# Tuning a minibinder against a STAS/SEC14 domain

Our target was a STAS/SEC14 domain-containing protein from Bacillaceae. The site was a largely hydrophobic surface of helices and loops, with strand residues alongside.

Target sequence: MMLEILNSRDPSTVVVSFAGKATKEDAERLDKHVQVQFKEDEKFNVLAFINDIDGTNFSGIINGFKVDIKRWNQFNKFAVITEMELAGNLASLANYLPGIRVKYFKPFEEEDAWSWILAEGEPE

Starting binder: QSYEEFLDEQADYYAENPEEILEAVEENIDLVEKEMEKAEDSDDEDYKLLLEFIHKKLKRLRKLLKKGDRKSMKEFYIALAYFAIFILFFIIVQ

Backbone model:
Amino acid sequence: MMLEILNSRDPSTVVVSFAGKATKEDAERLDKHVQVQFKEDEKFNVLAFINDIDGTNFSGIINGFKVDIKRWNQFNKFAVITEMELAGNLASLANYLPGIRVKYFKPFEEEDAWSWILAEGEPE
Amino acid sequence: QSYEEFLDEQADYYAENPEEILEAVEENIDLVEKEMEKAEDSDDEDYKLLLEFIHKKLKRLRKLLKKGDRKSMKEFYIALAYFAIFILFFIIVQ
Repeated sequence: MMLEILNSRDPSTVVVSFAGKATKEDAERLDKHVQVQFKEDEKFNVLAFINDIDGTNFSGIINGFKVDIKRWNQFNKFAVITEMELAGNLASLANYLPGIRVKYFKPFEEEDAWSWILAEGEPE
Repeated sequence: QSYEEFLDEQADYYAENPEEILEAVEENIDLVEKEMEKAEDSDDEDYKLLLEFIHKKLKRLRKLLKKGDRKSMKEFYIALAYFAIFILFFIIVQ
């Protein structure tokens, strides 16, 4: 099991849990879920748990990875829950782009992540 | 709307203070370099290649920021958008 879409306490927030290797089918399932749940002009949040990481073939990811930027206008807040400090810091560079906010949290800070996501317009 | 059109609509964003952005990029370069040093003795070649890829992309972002002209800043924000999506997708699907 590579990607699970979990129950969310907020209808505007997609909760995902990742463990193992990602597949094209996982990306398609997430995209379809978003299409069903949100209109094209509706913003949504993401709360993502990164629980396990196995060895991934980097060259396979780079060669097969295709960026689809169509949804970036719909992203509002993106909370990353991970033990990987480097991943969190790299993700935070996205805060310099207009229209999206990204913040990382340790797994024990899950409630802080929810507080940040649910805070209307004042996440500073 | 294409990603280039979106960023063109945000062109006034180029007038933001690029020195703060440069500091953040340089901090991430330092963090990646420290991680590359720790991974130097590792047998995980895929991880080493990933770190080299990220390092190269961050150095390109820094180069564009240091050049600082209007064309370079437009190119910077496009490159940053693709980098951010790569990192977020890698985090989510990894």

All structures and effects here came from computational prediction, so real binding may differ. A script chose mutations in this 94-residue, four-helix binder, and each trial was compared with the best design so far, the template. I'll flag target residues as such; the others are the binder's.

## Trial 1: A84→R and Q94→N

Here's the takeaway for A84→R with Q94→N: predicted binding deteriorated. In helix 4, A84 had rested against target A94, while arginine also reached target W72, L97 and I100. Placing a charge among those hydrophobic residues was plausibly costly. Terminal residue 94 made only glancing contacts either way.

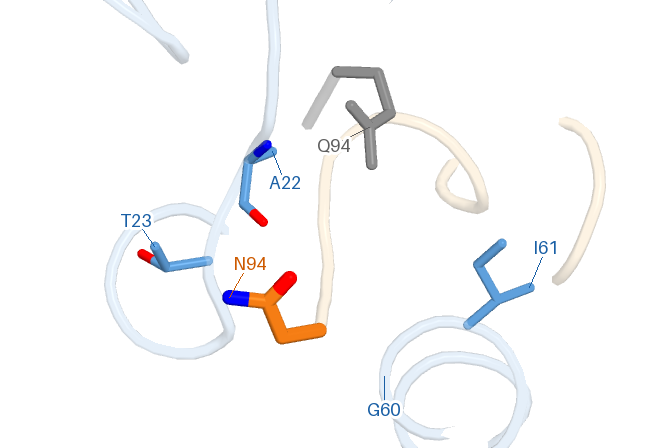
Q94→N near target A22, T23, G60 and I61, with the old binder overlaid on the new pose (old side chain gray, new orange, target blue). The close-ups each come from a single predicted structure, whose polar contacts are dashed; some don't hold up in repeat predictions, and the text doesn't count them.

## Trial 2: A81→K and I85→Q

A81→K with I85→Q yielded a binder predicted to grip more firmly than the template. Lysine kept alanine's contact with target L97 and added target W72. Glutamine stayed on target V67 but traded target I69 for W72. Long side chains with polar tips may suit this edge of the site. Both were carried forward.

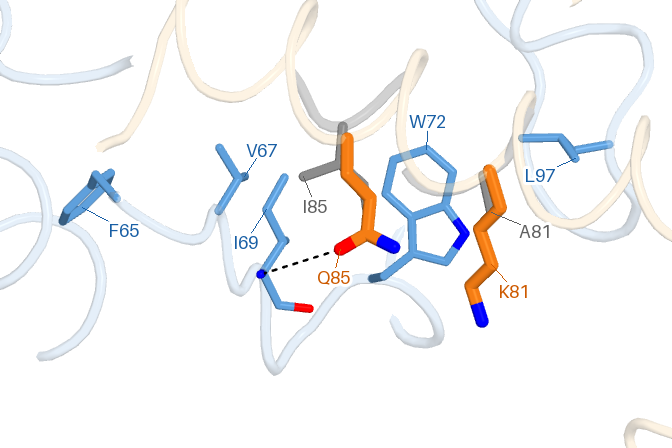
A81→K and I85→Q with target F65, V67, I69, W72 and L97.

## Trial 3: Q94→S

For Q94→S, predicted association was on par with the template. Glutamine had only grazed target A27, and serine found no lasting partner, so little seemed at stake.

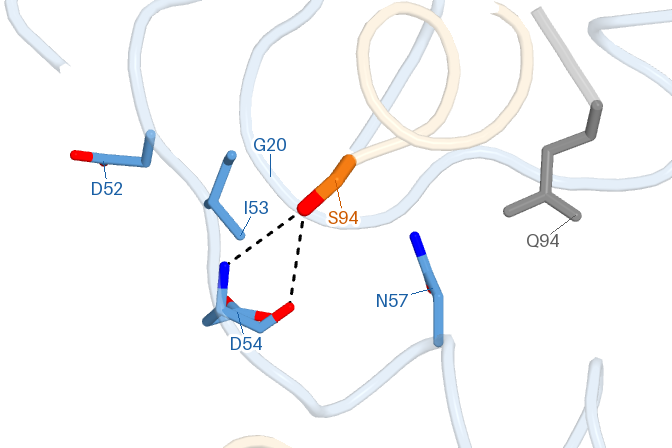
Q94→S near target G20, D52, I53, D54 and N57, with the old binder overlaid on the new pose.

## Trial 4: Q94→N

Variant Q94→N came out at parity in predicted affinity. Asparagine brushed target A22 and I61 instead of A27. That points toward A84→R as the liability in trial 1, although the template had since changed.

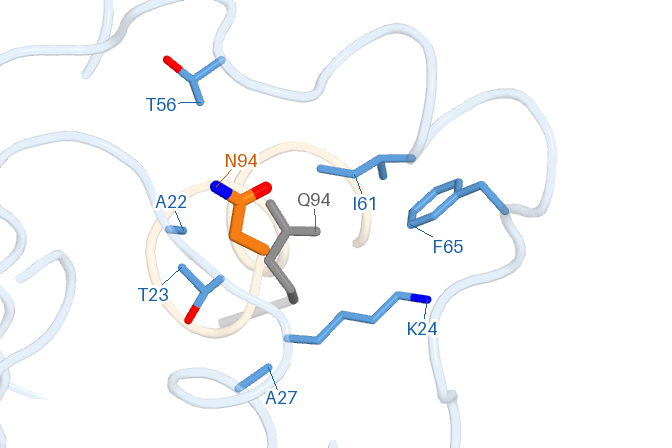
Q94→N near target A22, T23, A27 and I61.

## Trial 5: F90→G

Judged against the template, F90→G conferred improved predicted binding. The helix 4 ring had lain against target I53 and I61, whereas glycine made no stable contact. Far away, Y3 gained a hydrogen bond to target W72 and contact with target N73. Perhaps removing bulk let the binder settle better. G90 joined the template.

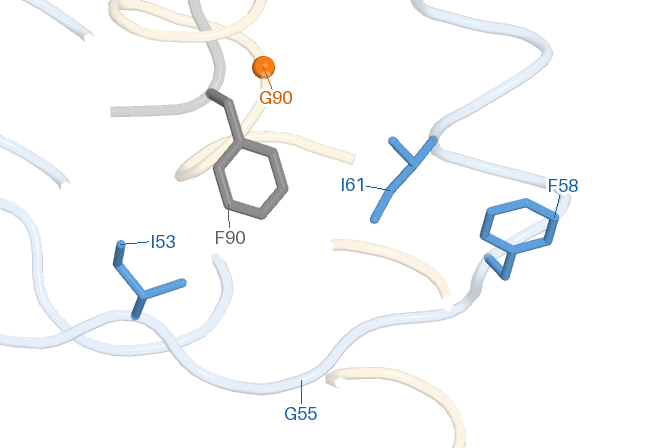
F90→G with target I53, G55, F58 and I61.

## Trial 6: K57→W and L80→K

The takeaway for K57→W with L80→K: predicted binding deteriorated sharply, and no reliable pose emerged. K57 had no regular target partner, but L80 had nestled against target L93, Y96 and L97. A charge in that greasy patch was the natural suspect, though the bulky tryptophan could have contributed.

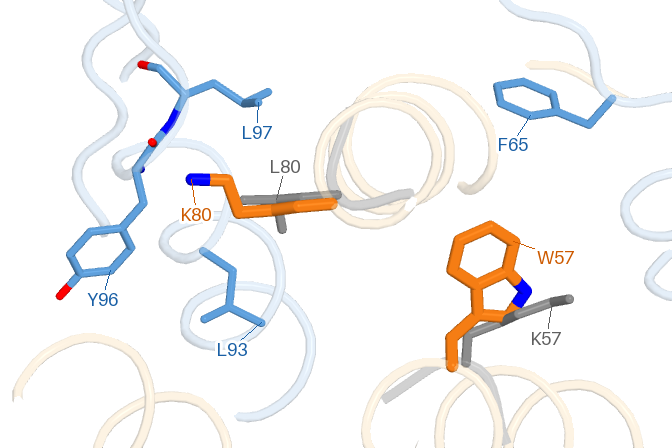
K57→W and L80→K with target F65, L93, Y96 and L97.

## Trial 7: Q1→V and F86→N

Q1→V with F86→N gave a binder expected to hold about as firmly as the template. Position 1 stayed clear of the target. F86 had leaned on target I61, while asparagine only skimmed target I61 and F65, suggesting the ring was dispensable.

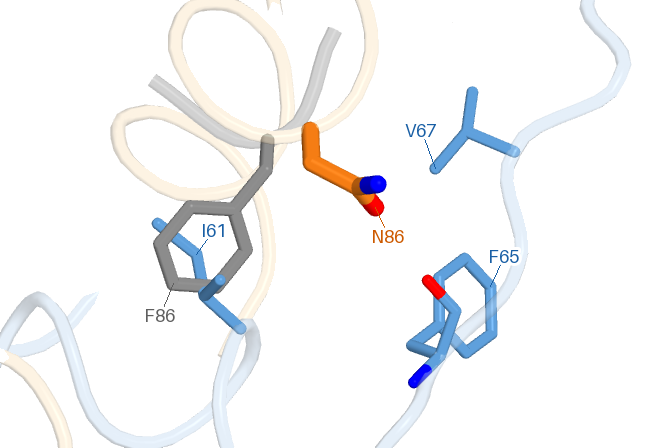
F86→N with target I61, F65 and V67.

## Trial 8: E20→G and L58→F

With E20→G and L58→F, modelled association was disfavored relative to the template. Glycine gave up most of glutamate's contact with target Y96 and may have loosened helix 2. Phenylalanine kept leucine's contact with target L90 and added target L93, possibly crowding the interface. Either could have been responsible.

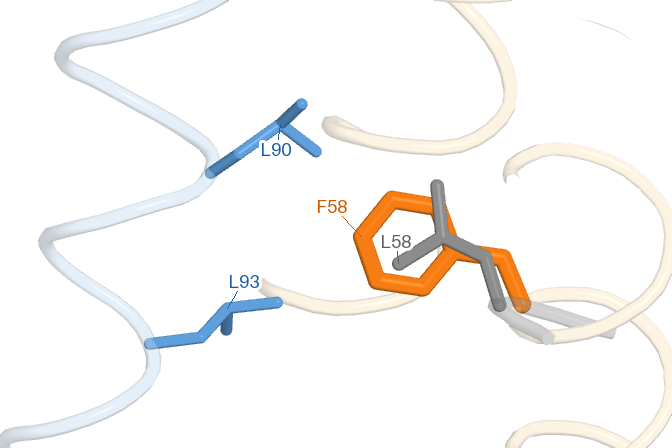
L58→F with target L90 and L93.

## Trial 9: A24→G

Variant A24→G left predicted affinity level. Alanine's methyl group had sat on target Y96, and glycine merely grazed target L93 and Y96. This small helix 2 contact was apparently expendable.

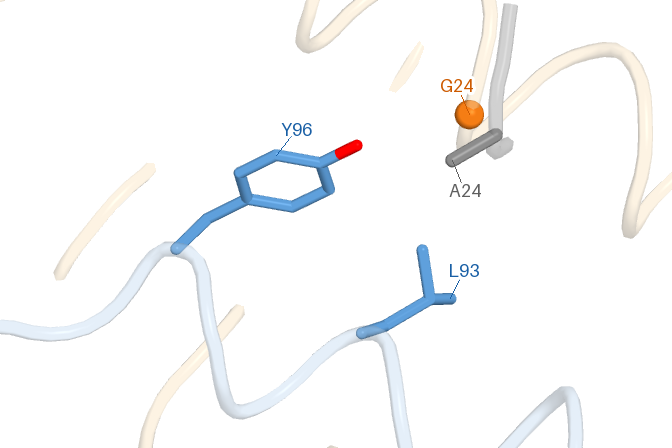
A24→G with target L93 and Y96.

## Trial 10: Q10→M and L49→K

Against the template, Q10→M with L49→K conferred no real change in predicted binding. Methionine lost glutamine's contact with target P98. L49 had been disengaged, and lysine only brushed target I62.

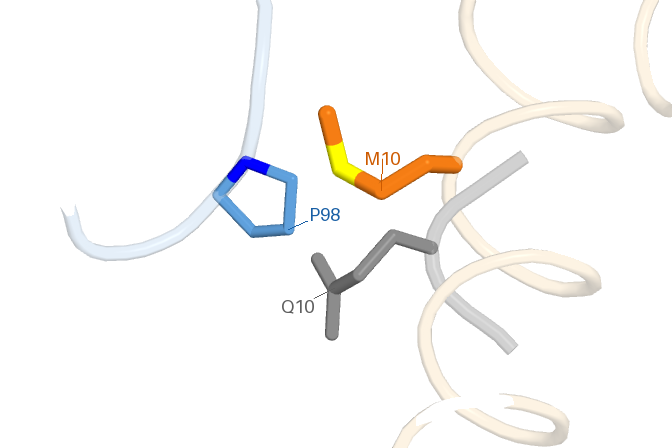
Q10→M with target P98.

## Trial 11: L49→K

The takeaway for L49→K alone: predicted binding held steady. Neither residue made lasting target contact from this helix 3 position, which probably left room for a charge.

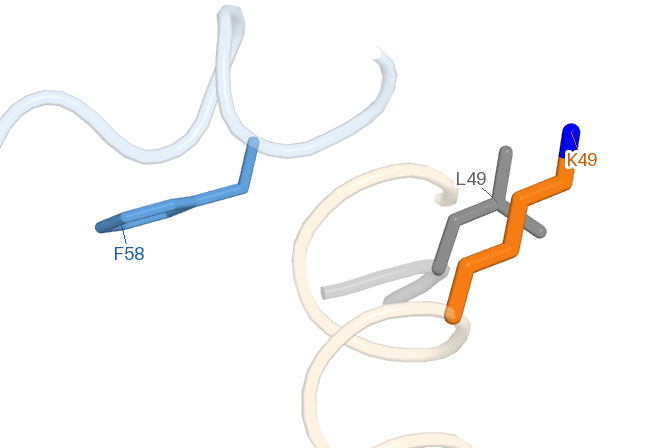
L49→K with target F58.

## Trial 12: D44→R and K81→M

D44→R with K81→M produced a binder predicted to grip far less firmly, with no trustworthy pose. Loop residue D44 had only grazed target G55. K81 had lain along target W72 and L97 and, in this template, formed a salt bridge with target D68. Methionine cannot make that bridge, a plausible cause, although the charge reversal at 44 wasn't tested separately.

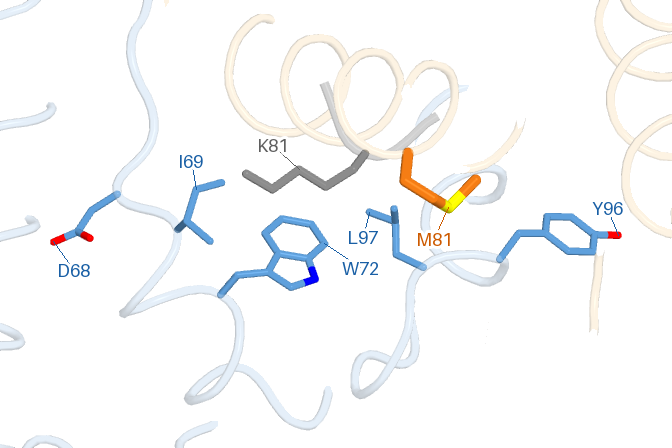
K81→M with target D68, I69, W72, Y96 and L97.

## Trial 13: Y14→K and L31→A

For Y14→K with L31→A, computed association matched the template. Lysine lost tyrosine's faint contact with target P98, and alanine swapped leucine's packing against target N89 for a light touch on target L86. Neither original contact looked essential.

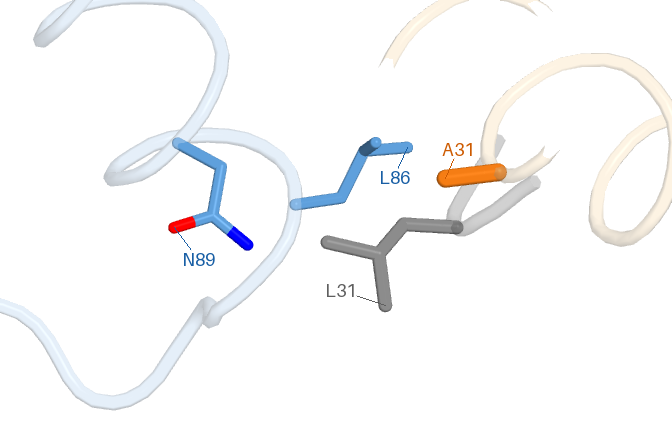
L31→A with target L86 and N89.

## Trial 14: Q94→G

Variant Q94→G showed parity in predicted affinity. In this template, Q94 had made a backbone hydrogen bond with target A22, while glycine only skimmed target A22, T56 and I61. Again the terminus seemed indifferent.

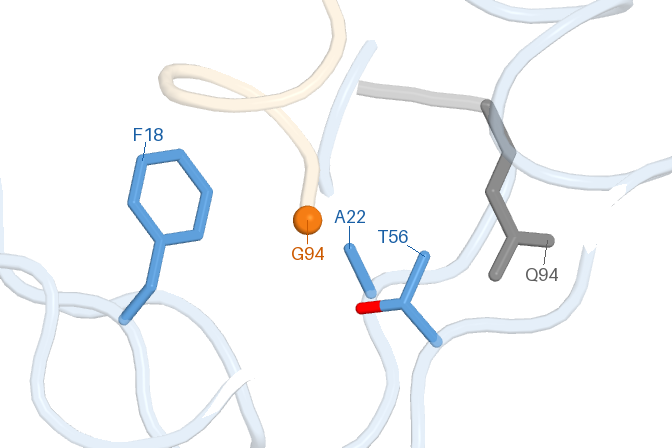
Q94→G near target F18, A22 and T56, with the old binder overlaid on the new pose.

## Trial 15: Y3→S and Y14→H

Judged against the template, Y3→S with Y14→H left predicted binding about the same. Serine lost all of Y3's contacts, including hydrogen bonds to target W72 and the target P98 backbone. Histidine, like Y14, stayed marginal near target P98. So Y3's new contacts probably didn't explain trial 5.

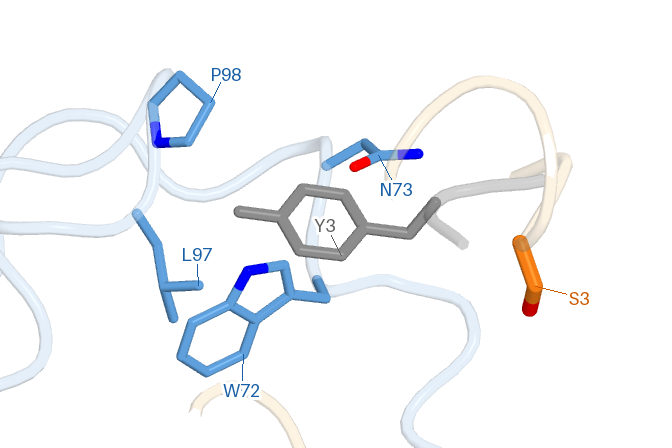
Y3→S with target W72, N73, L97 and P98.

## Trial 16: V25→R and N28→Q

Here's the takeaway for V25→R with N28→Q: modelled binding held steady. Valine had grazed target L93, whereas arginine lay against target Y96. The longer amide at 28 shifted its hydrogen bonding from the target L90 backbone to target N89, perhaps an even exchange.

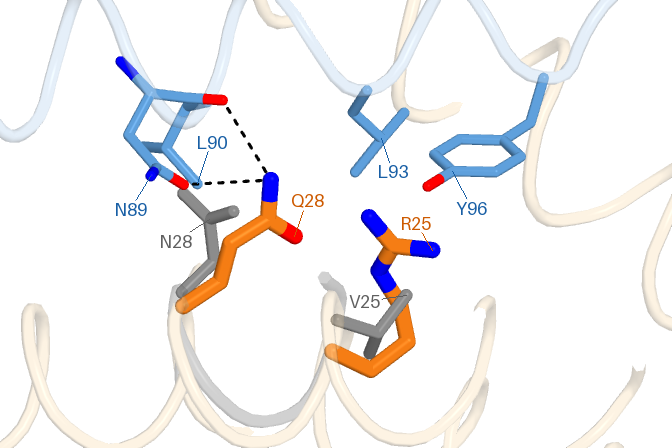
V25→R and N28→Q with target N89, L90, L93 and Y96.

## Trial 17: I87→V

I87→V yielded a binder predicted to grip just as firmly as the template. Though a carbon smaller, valine preserved the hydrophobic contacts with target L90 and A91.

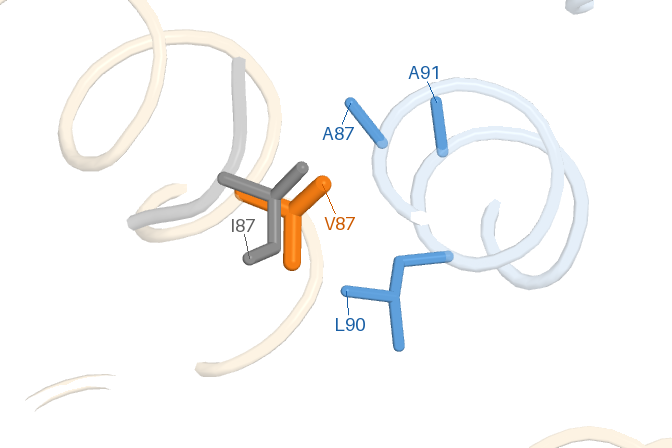
I87→V with target A87, L90 and A91.

## Trial 18: F86→A and F89→M

With F86→A and F89→M, predicted association was favored over the template. Alanine kept the contact with target I61 and added target G64 and F65. Methionine retained target I69 but lost target A27. Elsewhere, Y14 gained a hydrogen bond to the target Y96 backbone, D46 met target F58, and Y47 met target I53. Shedding rings may have let helix 4 sit closer, though neither mutation was isolated. Both were kept.

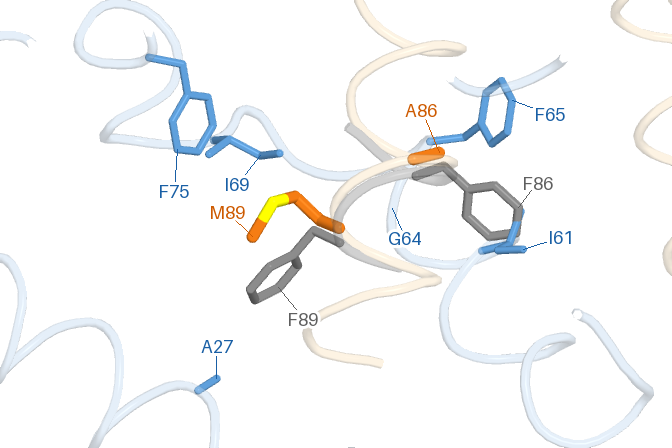
F86→A and F89→M with target A27, I61, G64, F65, I69 and F75.

## What this target wants

The best design carried A81→K, I85→Q, F86→A, F89→M and F90→G. Its predicted binding was far better than the start's, with a confidently modelled interface.

Final binder: QSYEEFLDEQADYYAENPEEILEAVEENIDLVEKEMEKAEDSDDEDYKLLLEFIHKKLKRLRKLLKKGDRKSMKEFYIALKYFAQAILMGIIVQ

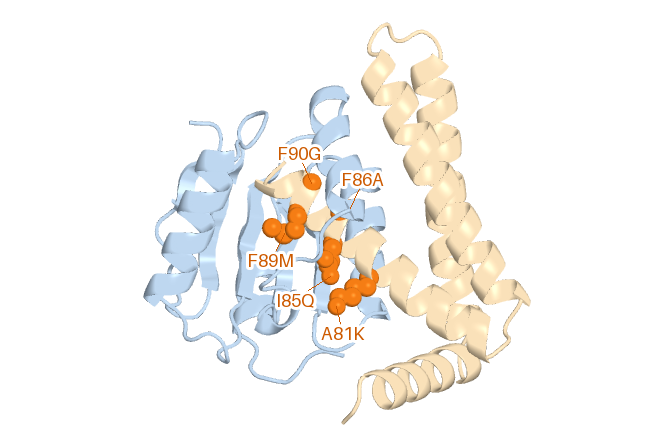
The final complex, with the target pale blue, the binder pale orange and side chains that differ from the start as orange spheres.

The predictions favored an interface centered on helix 4. There, L80, F83, I87, L88, I91 and I92 supplied hydrophobic packing, from target L90, L93 and L97 across to target strand residues F18, I50 and F78. Helices 2 and 3 flanked it, covering target Y96 and L90 on one side and target F58 and F65 on the other.

Near target D68 and W72, the models favored long, polar-tipped side chains: K81, and Q85, which ended up hydrogen-bonded to target D68 and the target I69 backbone. They also favored less bulk further along, with glycine at 90 and alanine at 86 paired with methionine at 89. Positions 3, 49 and 94 tolerated the changes tried.

The predictions argued against putting a charge at 80 or 84, replacing K81 with a nonpolar residue, and combining glycine at 20 with a ring at 58. Each warning came from paired mutations, so the individual blame remains an inference.